# Substitutions in a minibinder against a DRTGG domain-containing protein

The target is a DRTGG domain-containing protein from the PVC group.

Target sequence: MELLRIAHALDAELIYGPDGWEHIPIESVFASDLMSDVLMSDREEMLLITSLSTEQSIRSAGIVGAKAVVIANHKTVAAGMIELAEDQEIALFVTRHPKYEASVCIGRIMEP

Starting binder: MSERARRIILRAFNMIGNSGDVTDEEIEAMLREIQAALEDEDLDDLARRKIRRVLKFYLKPFFN

Backbone model:
Amino acid sequence: MELLRIAHALDAELIYGPDGWEHIPIESVFASDLMSDVLMSDREEMLLITSLSTEQSIRSAGIVGAKAVVIANHKTVAAGMIELAEDQEIALFVTRHPKYEASVCIGRIMEP
Amino acid sequence: MSERARRIILRAFNMIGNSGDVTDEEIEAMLREIQAALEDEDLDDLARRKIRRVLKFYLKPFFN
Repeated sequence: MELLRIAHALDAELIYGPDGWEHIPIESVFASDLMSDVLMSDREEMLLITSLSTEQSIRSAGIVGAKAVVIANHKTVAAGMIELAEDQEIALFVTRHPKYEASVCIGRIMEP
Repeated sequence: MSERARRIILRAFNMIGNSGDVTDEEIEAMLREIQAALEDEDLDDLARRKIRRVLKFYLKPFFN
């Protein structure tokens, strides 16, 4: 599924998108606030949903090769997070939705 | 993933995230552990890719 469609479904604000981010394929979604679980994931074309608005969320996404990070629950994003997302070409969004509701929203649009 | 690879990834992640007082000696020790792990032919491919990304994004500037 293309990242642009997911961003629209979440009413997500784009904070940083590498060139062509709209068409990045997303095949899996991982929702967690525990970065050790994120680091041990082995999903392809992954989007991370987390309420943890810190640089560690971006670092863990980069290590596992995630394509996008969505920061849930109206959180703000600091300049250091944006710089990391740019350096690693990870798409970065915020949504007003809490993590569970965001996960359900994406799950419904990925349903066959 | 092997326990060795898990420990390396978690230690590197925590060291980088708490980098305020990380010494040059600690960085060098981590790089030696990474190099030894990457030379292990039994290391699984997913662990190898994650360790290479740690090196590429977070440790290479301190060593090179």

All structures and binding effects described here come from computation rather than experiment.

## 1. F13V, I16V and L46V

This mutant is predicted to bind far more weakly than the starting design, which remains the current lead. In the starting binder's first helix, Phe13 sits among target Met35, Leu39, Gln56, Arg59 and Ser60, and Ile16 rests on target Arg59. Leu46, in its third helix, meets target Asp42. The mutant has no reliable placement on the target. Valine shortens all three side chains and favors helices less, but the loss cannot be assigned to one substitution.

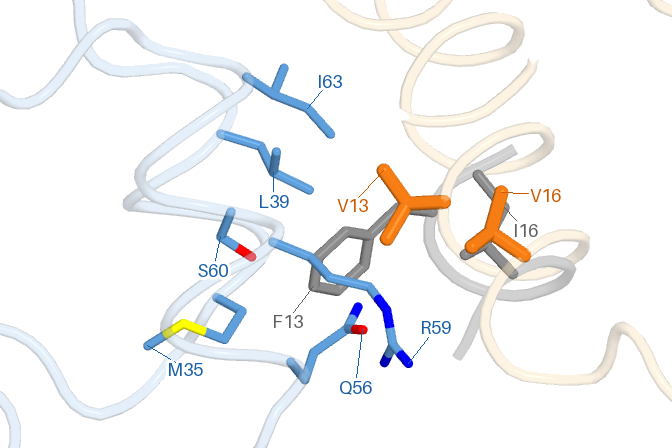
F13V and I16V near target Met35, Leu39 and Arg59, with old side chains in gray, new ones in orange and target residues in blue. Dashes in these pictures mark polar contacts in a single prediction; only those that persist from model to model count as bonds in the text.

## 2. G17H

G17H is predicted to weaken binding and is not kept. Binder Gly17, in the first helix, only grazes target Gln56, whereas histidine lies against it and forms a hydrogen bond. Binder Phe57 also gains contact with target Gly62. These added contacts do not explain the decline.

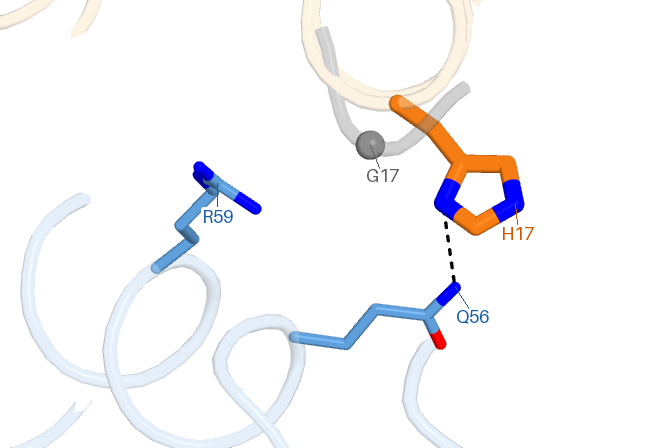
G17H beside target Gln56 and Arg59.

## 3. L46Y

With L46Y the modelled interaction gets stronger, and this mutant becomes the current lead. Leucine reaches only target Asp42, while tyrosine lies along Asp42, Arg43 and Glu44 and hydrogen-bonds to Glu44. A broad ring with a polar tip plausibly suits this charged stretch. The gain comes even though binder Asp44 now sits near the like-charged target Asp42.

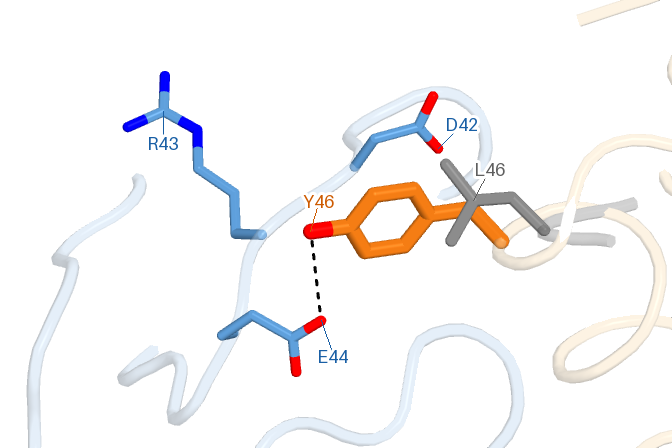
L46Y alongside target Asp42, Arg43 and Glu44.

## 4. K50R

K50R ranks far worse than the current lead and is dropped. From the third helix, binder Lys50 hydrogen-bonds to the backbone of target Leu39 and Ser41, forms a salt bridge with Asp42, and leans on Ile63 and Val64. Arginine keeps the charge, yet yields no dependable model of the complex. Its wide, flat guanidinium group may not fit where lysine's compact amine meets the backbone oxygens.

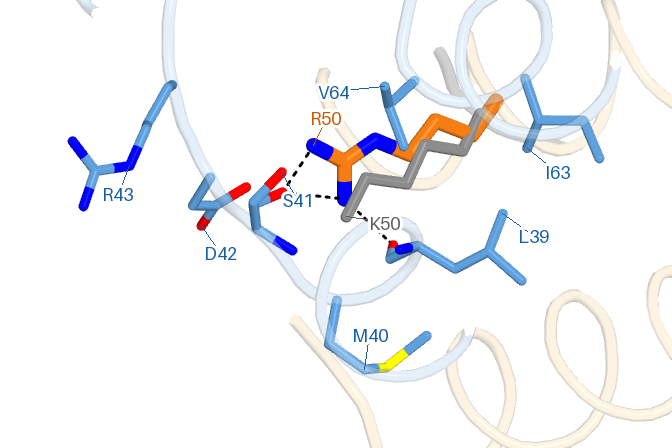
K50R among target Leu39, Ser41, Asp42, Ile63 and Val64.

## 5. I16K, G17S and F57L

Together these substitutions are predicted to impair binding severely, so none is carried forward. In the current lead, Ile16 and Gly17 only skim the target near Arg59, while Phe57, in the third helix, contacts target Gly62 and Gln88. The mutant's binding mode is uncertain. Lysine could repel Arg59, and leucine offers less surface than phenylalanine, but neither effect is isolated.

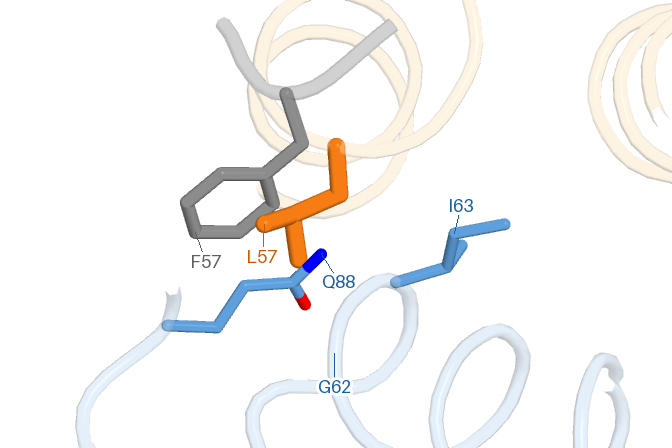
F57L, overlaid on the earlier design's pose, near target Gly62, Ile63 and Gln88.

## 6. R49H, K50S and F57L

The modelled interaction gets much weaker, and the current lead stands. All three positions are in the binder's third helix, where Arg49 forms a salt bridge with target Glu44 next to the Lys50 network. No trustworthy complex emerges for the mutant. Serine is probably too short to reach the target backbone as lysine does, and mostly neutral histidine is a poor partner for glutamate, though F57L may also contribute.

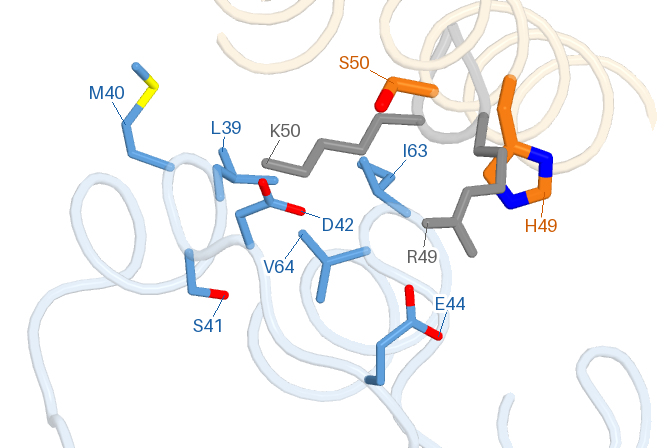
K50S and R49H near target Leu39, Ser41, Asp42 and Glu44.

## 7. R6D, G17Y and Y46K

This combination ranks far worse and is set aside. Binder Arg6, in the first helix, normally rests against target Met40, and Tyr46 covers the target from Asp42 to Glu44. The mutant cannot be placed with confidence. Possible causes include aspartate's short reach, a bulky ring at position 17 and the loss of Tyr46.

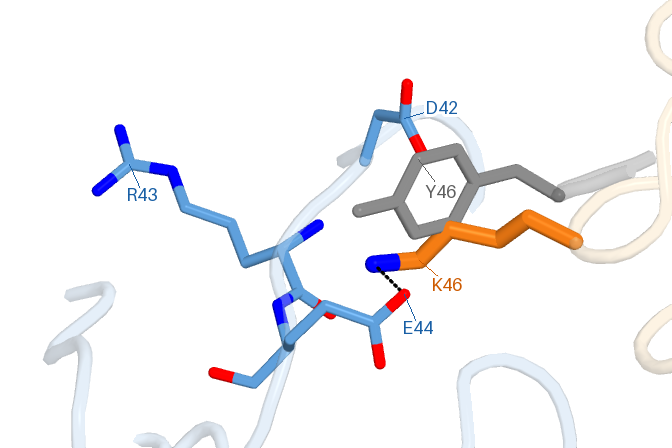
Y46K beside target Asp42, Arg43 and Glu44.

## 8. L10V, F13Y and Y46R

The mutant is predicted to bind much more weakly and is not retained. Binder Leu10, in the first helix, contacts target Ser36 and Met40, whereas valine hardly reaches Met40. Binder Ile9 loses that methionine too. Tyr13 keeps target Met35, Leu39 and Gln56 but gives up Arg59 and Ser60. Binder Arg46 forms a salt bridge with target Glu44, and the close approach of like charges at target Asp42 disappears. Poorer packing along the first helix seems to outweigh the better charge pairing.

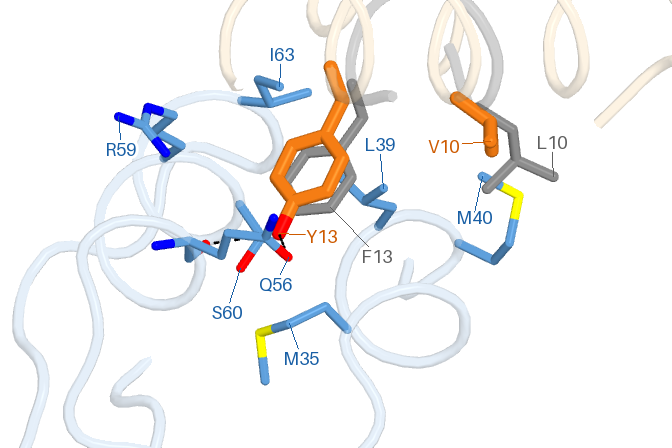
F13Y and L10V facing target Met35, Leu39, Met40, Gln56 and Arg59.

## 9. F57M

F57M leaves predicted binding about the same, so the current lead keeps Phe57. Methionine trades contacts with target Gly62 and Gln88 for Arg59 and Ile63. Binder Phe13 gains target Ile63 and binder Lys60 pairs with target Asp87, while binder Tyr58 loses its contact with Arg59 and its hydrogen bond to Gln88. The gains and losses appear to cancel.

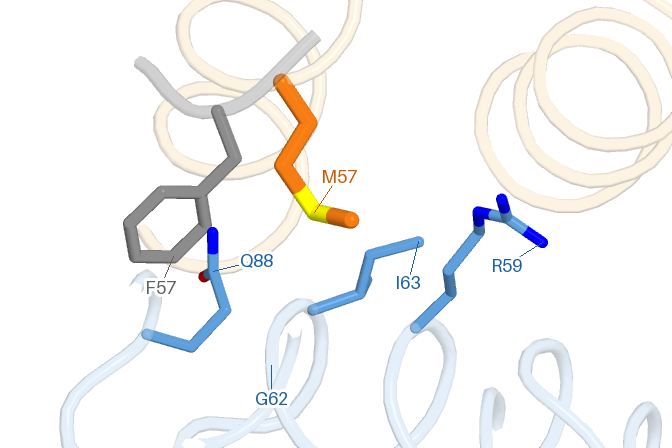
F57M near target Arg59, Gly62, Ile63 and Gln88.

## 10. F13A

On its own, F13A is predicted to weaken binding greatly and is discarded. The phenyl ring spans target Met35 and Leu39 on one side and Gln56, Arg59 and Ser60 on the other. With only a methyl group there, the binder finds no convincing position, which suggests that the ring is a central hydrophobic anchor.

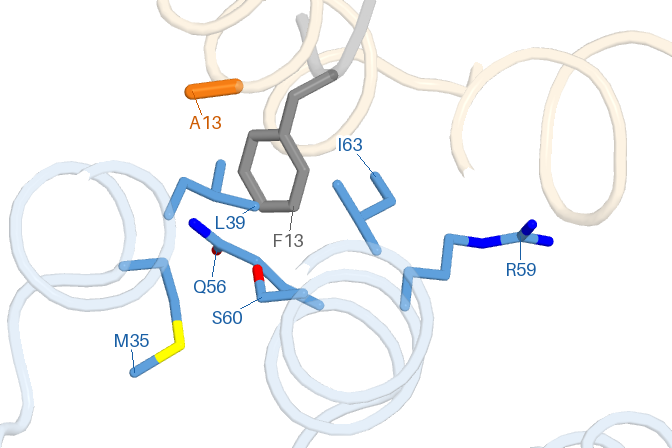
F13A amid target Met35, Leu39, Gln56, Arg59 and Ser60.

## 11. R6K, F13A and Q35R

Compared with the current lead, this mutant ranks far worse and goes no further. Binder Arg6 touches target Met40, while Gln35, in the binder's second helix, has no lasting target contact. The complex is again poorly defined. Losing the Phe13 ring is probably enough to explain this, so little can be learned about the other two substitutions.

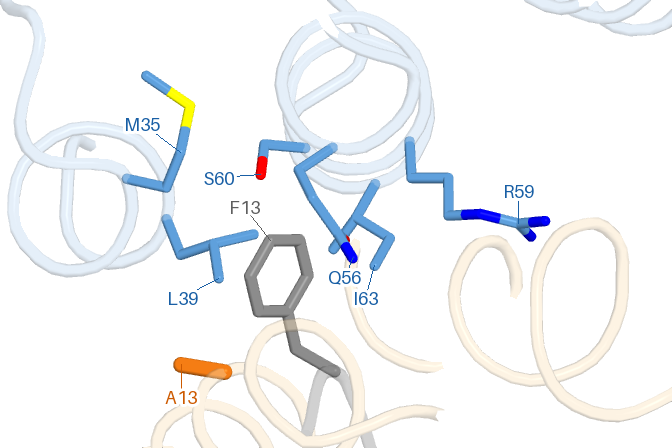
F13A with target Met35, Leu39, Arg59 and Ile63 around it.

## 12. I9N, Y46H and F57L

These substitutions are predicted to impair binding heavily and are not adopted. Binder Ile9 lies against target Leu39 and Met40, a nonpolar patch that should suit asparagine poorly. The other two substitutions shrink side chains facing target Glu44 and Gln88. With no credible arrangement for the mutant, their separate effects remain unknown.

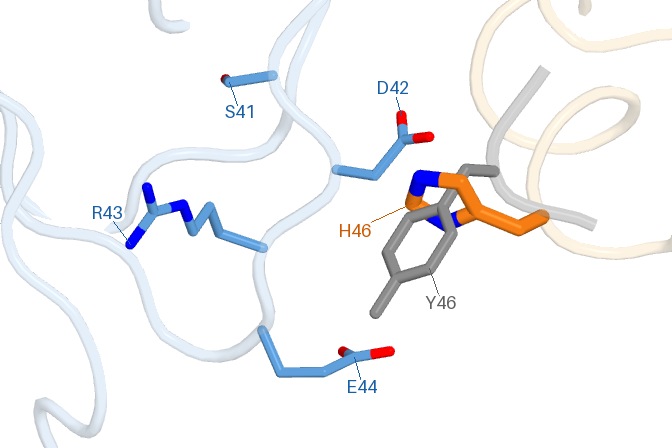
Y46H, superimposed on the earlier design's pose, beside target Ser41, Asp42, Arg43 and Glu44.

## 13. E3P

The modelled interaction is essentially unchanged by E3P, and the current lead keeps Glu3. Neither side chain makes steady contact with the target. Proline is often tolerated in a helix's first turn, which may be why it costs little here.

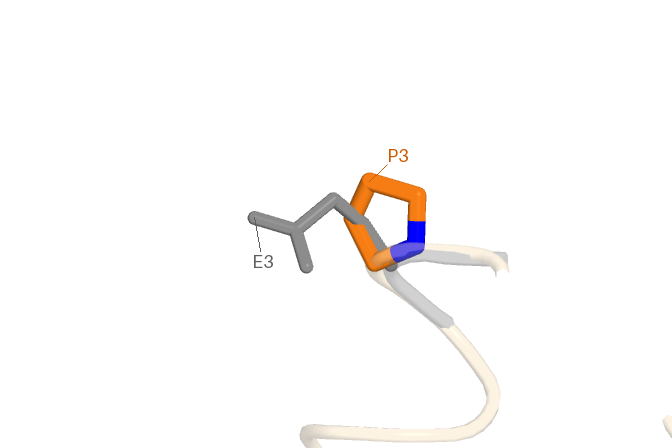
E3P, with no target residue close enough to be drawn.

## 14. R6F, I9F and R49K

This mutant is predicted to bind far more weakly, leaving the current lead in place. Binder Arg6 and Ile9 both meet target Met40, and binder Arg49 pairs with target Glu44. The new contacts cannot be read reliably. Two rigid rings may crowd the Leu39 and Met40 patch despite being hydrophobic, although R49K could share the blame.

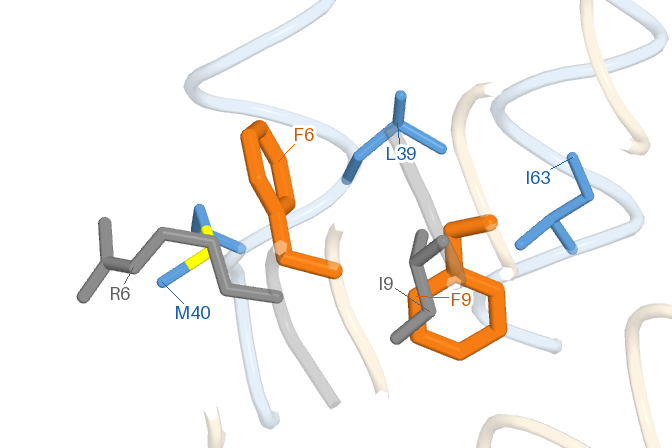
I9F and R6F near target Leu39, Met40 and Ile63.

## 15. R6K, L10K and R53F

Here the modelled interaction gets far weaker, and nothing is kept. Binder Arg53, in the third helix, hydrogen-bonds to the backbone of target Ile63 and touches Ile63 and Gly65. A phenyl ring cannot supply that bond, and L10K brings a charge to the nonpolar contact with target Met40. Either could help explain why the mutant lacks a well-defined binding mode, and R6K cannot be excluded.

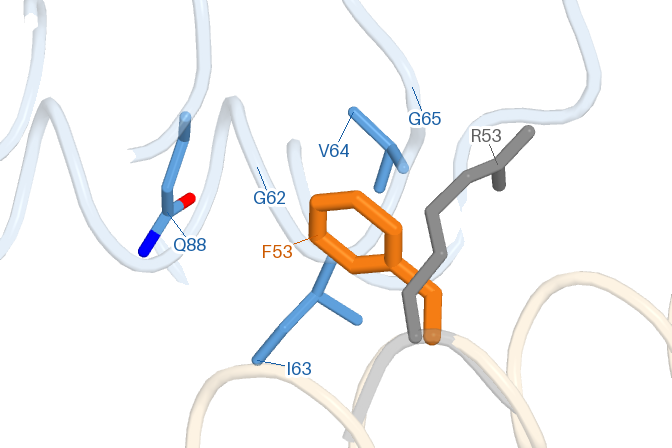
R53F, laid over the earlier design's pose, near target Ile63, Val64 and Gly65.

## 16. F13A, D45P and Y58F

The mutant ranks far worse and is dropped. In the binder's third helix, Asp45 has no persistent target contact, while Tyr58 rests on target Arg59 and Ile63 and hydrogen-bonds to Gln88. No reliable complex is predicted. Since F13A alone has the same effect, this says little about the proline or the missing hydroxyl.

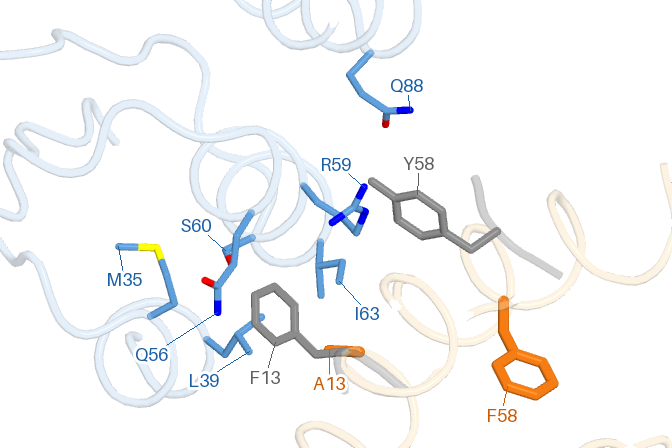
F13A and Y58F near target Met35, Leu39, Arg59, Ile63 and Gln88.

## 17. I16L, Y46M and Y58M

This mutant is predicted to bind far more tightly and becomes the current lead. Binder Leu16 settles against target Arg59, which isoleucine only brushes. Met46 keeps just the contact with target Asp42, and Met58 makes no consistent target contact. Binder Phe13 gains target Ile63 and a backbone hydrogen bond to Gln56, and binder Phe57 gains target Arg59.

The salt bridges from binder Arg49 and Lys50 disappear, as does the proximity of binder Asp44 to target Asp42. Closer seating against the target helix bearing Arg59 and Ile63 may outweigh the lost polar contacts, but no single substitution can take the credit.

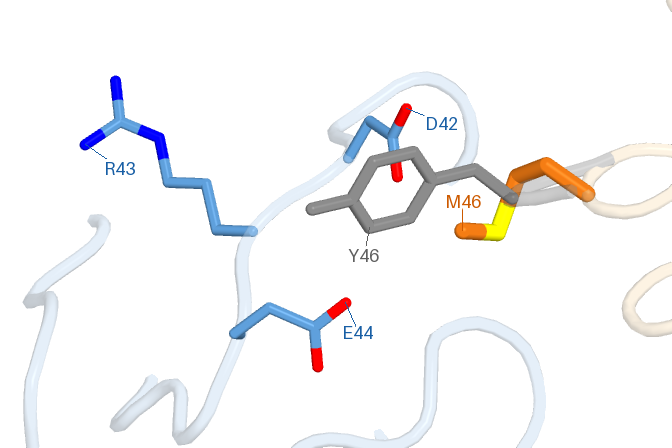
Y46M next to target Asp42, Arg43 and Glu44.

## The final design and what the target wants

Mutant 17 is the best design overall. It carries I16L, L46M and Y58M relative to the start and is predicted to bind far more tightly.

Final binder: MSERARRIILRAFNMLGNSGDVTDEEIEAMLREIQAALEDEDLDDMARRKIRRVLKFMLKPFFN

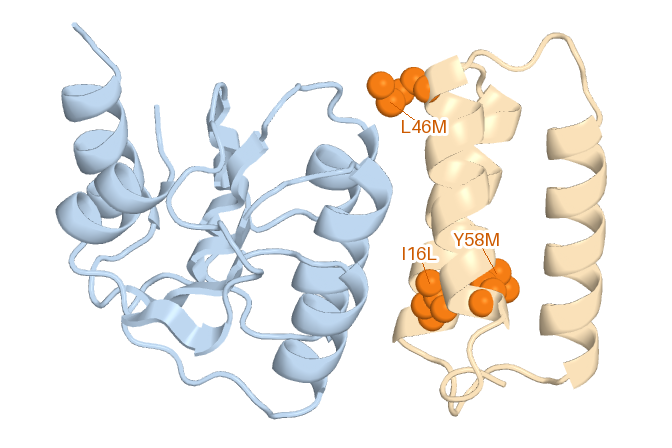
The final complex, with the target in pale blue, the binder in pale orange and side chains that differ from the start as orange spheres.

The predictions favor phenylalanine at binder position 13, between target Met35, Leu39 and the helix bearing Gln56 to Ile63, and lysine at 50, reaching the backbone of target Leu39 and Ser41. These have the clearest support, since F13A and K50R each cause a large predicted loss alone. Aliphatic side chains at binder positions 9 and 10 cover target Leu39 and Met40, with binder Arg6 alongside, and binder Arg53 and Val54 meet target Ile63. Support for these rests only on contacts and, except for Val54, combined substitutions.

The edges allow more variety. Binder position 57 accepts phenylalanine or methionine, tyrosine ranks above leucine at 46, and the best combination pairs Leu16 with Met46 and Met58. The predictions argue against shrinking the Phe13 anchor, replacing Lys50 even with arginine, or putting histidine at 17. Less directly, they disfavor polar or resized side chains at 9 and 10, and added salt bridges that come with poorer central packing.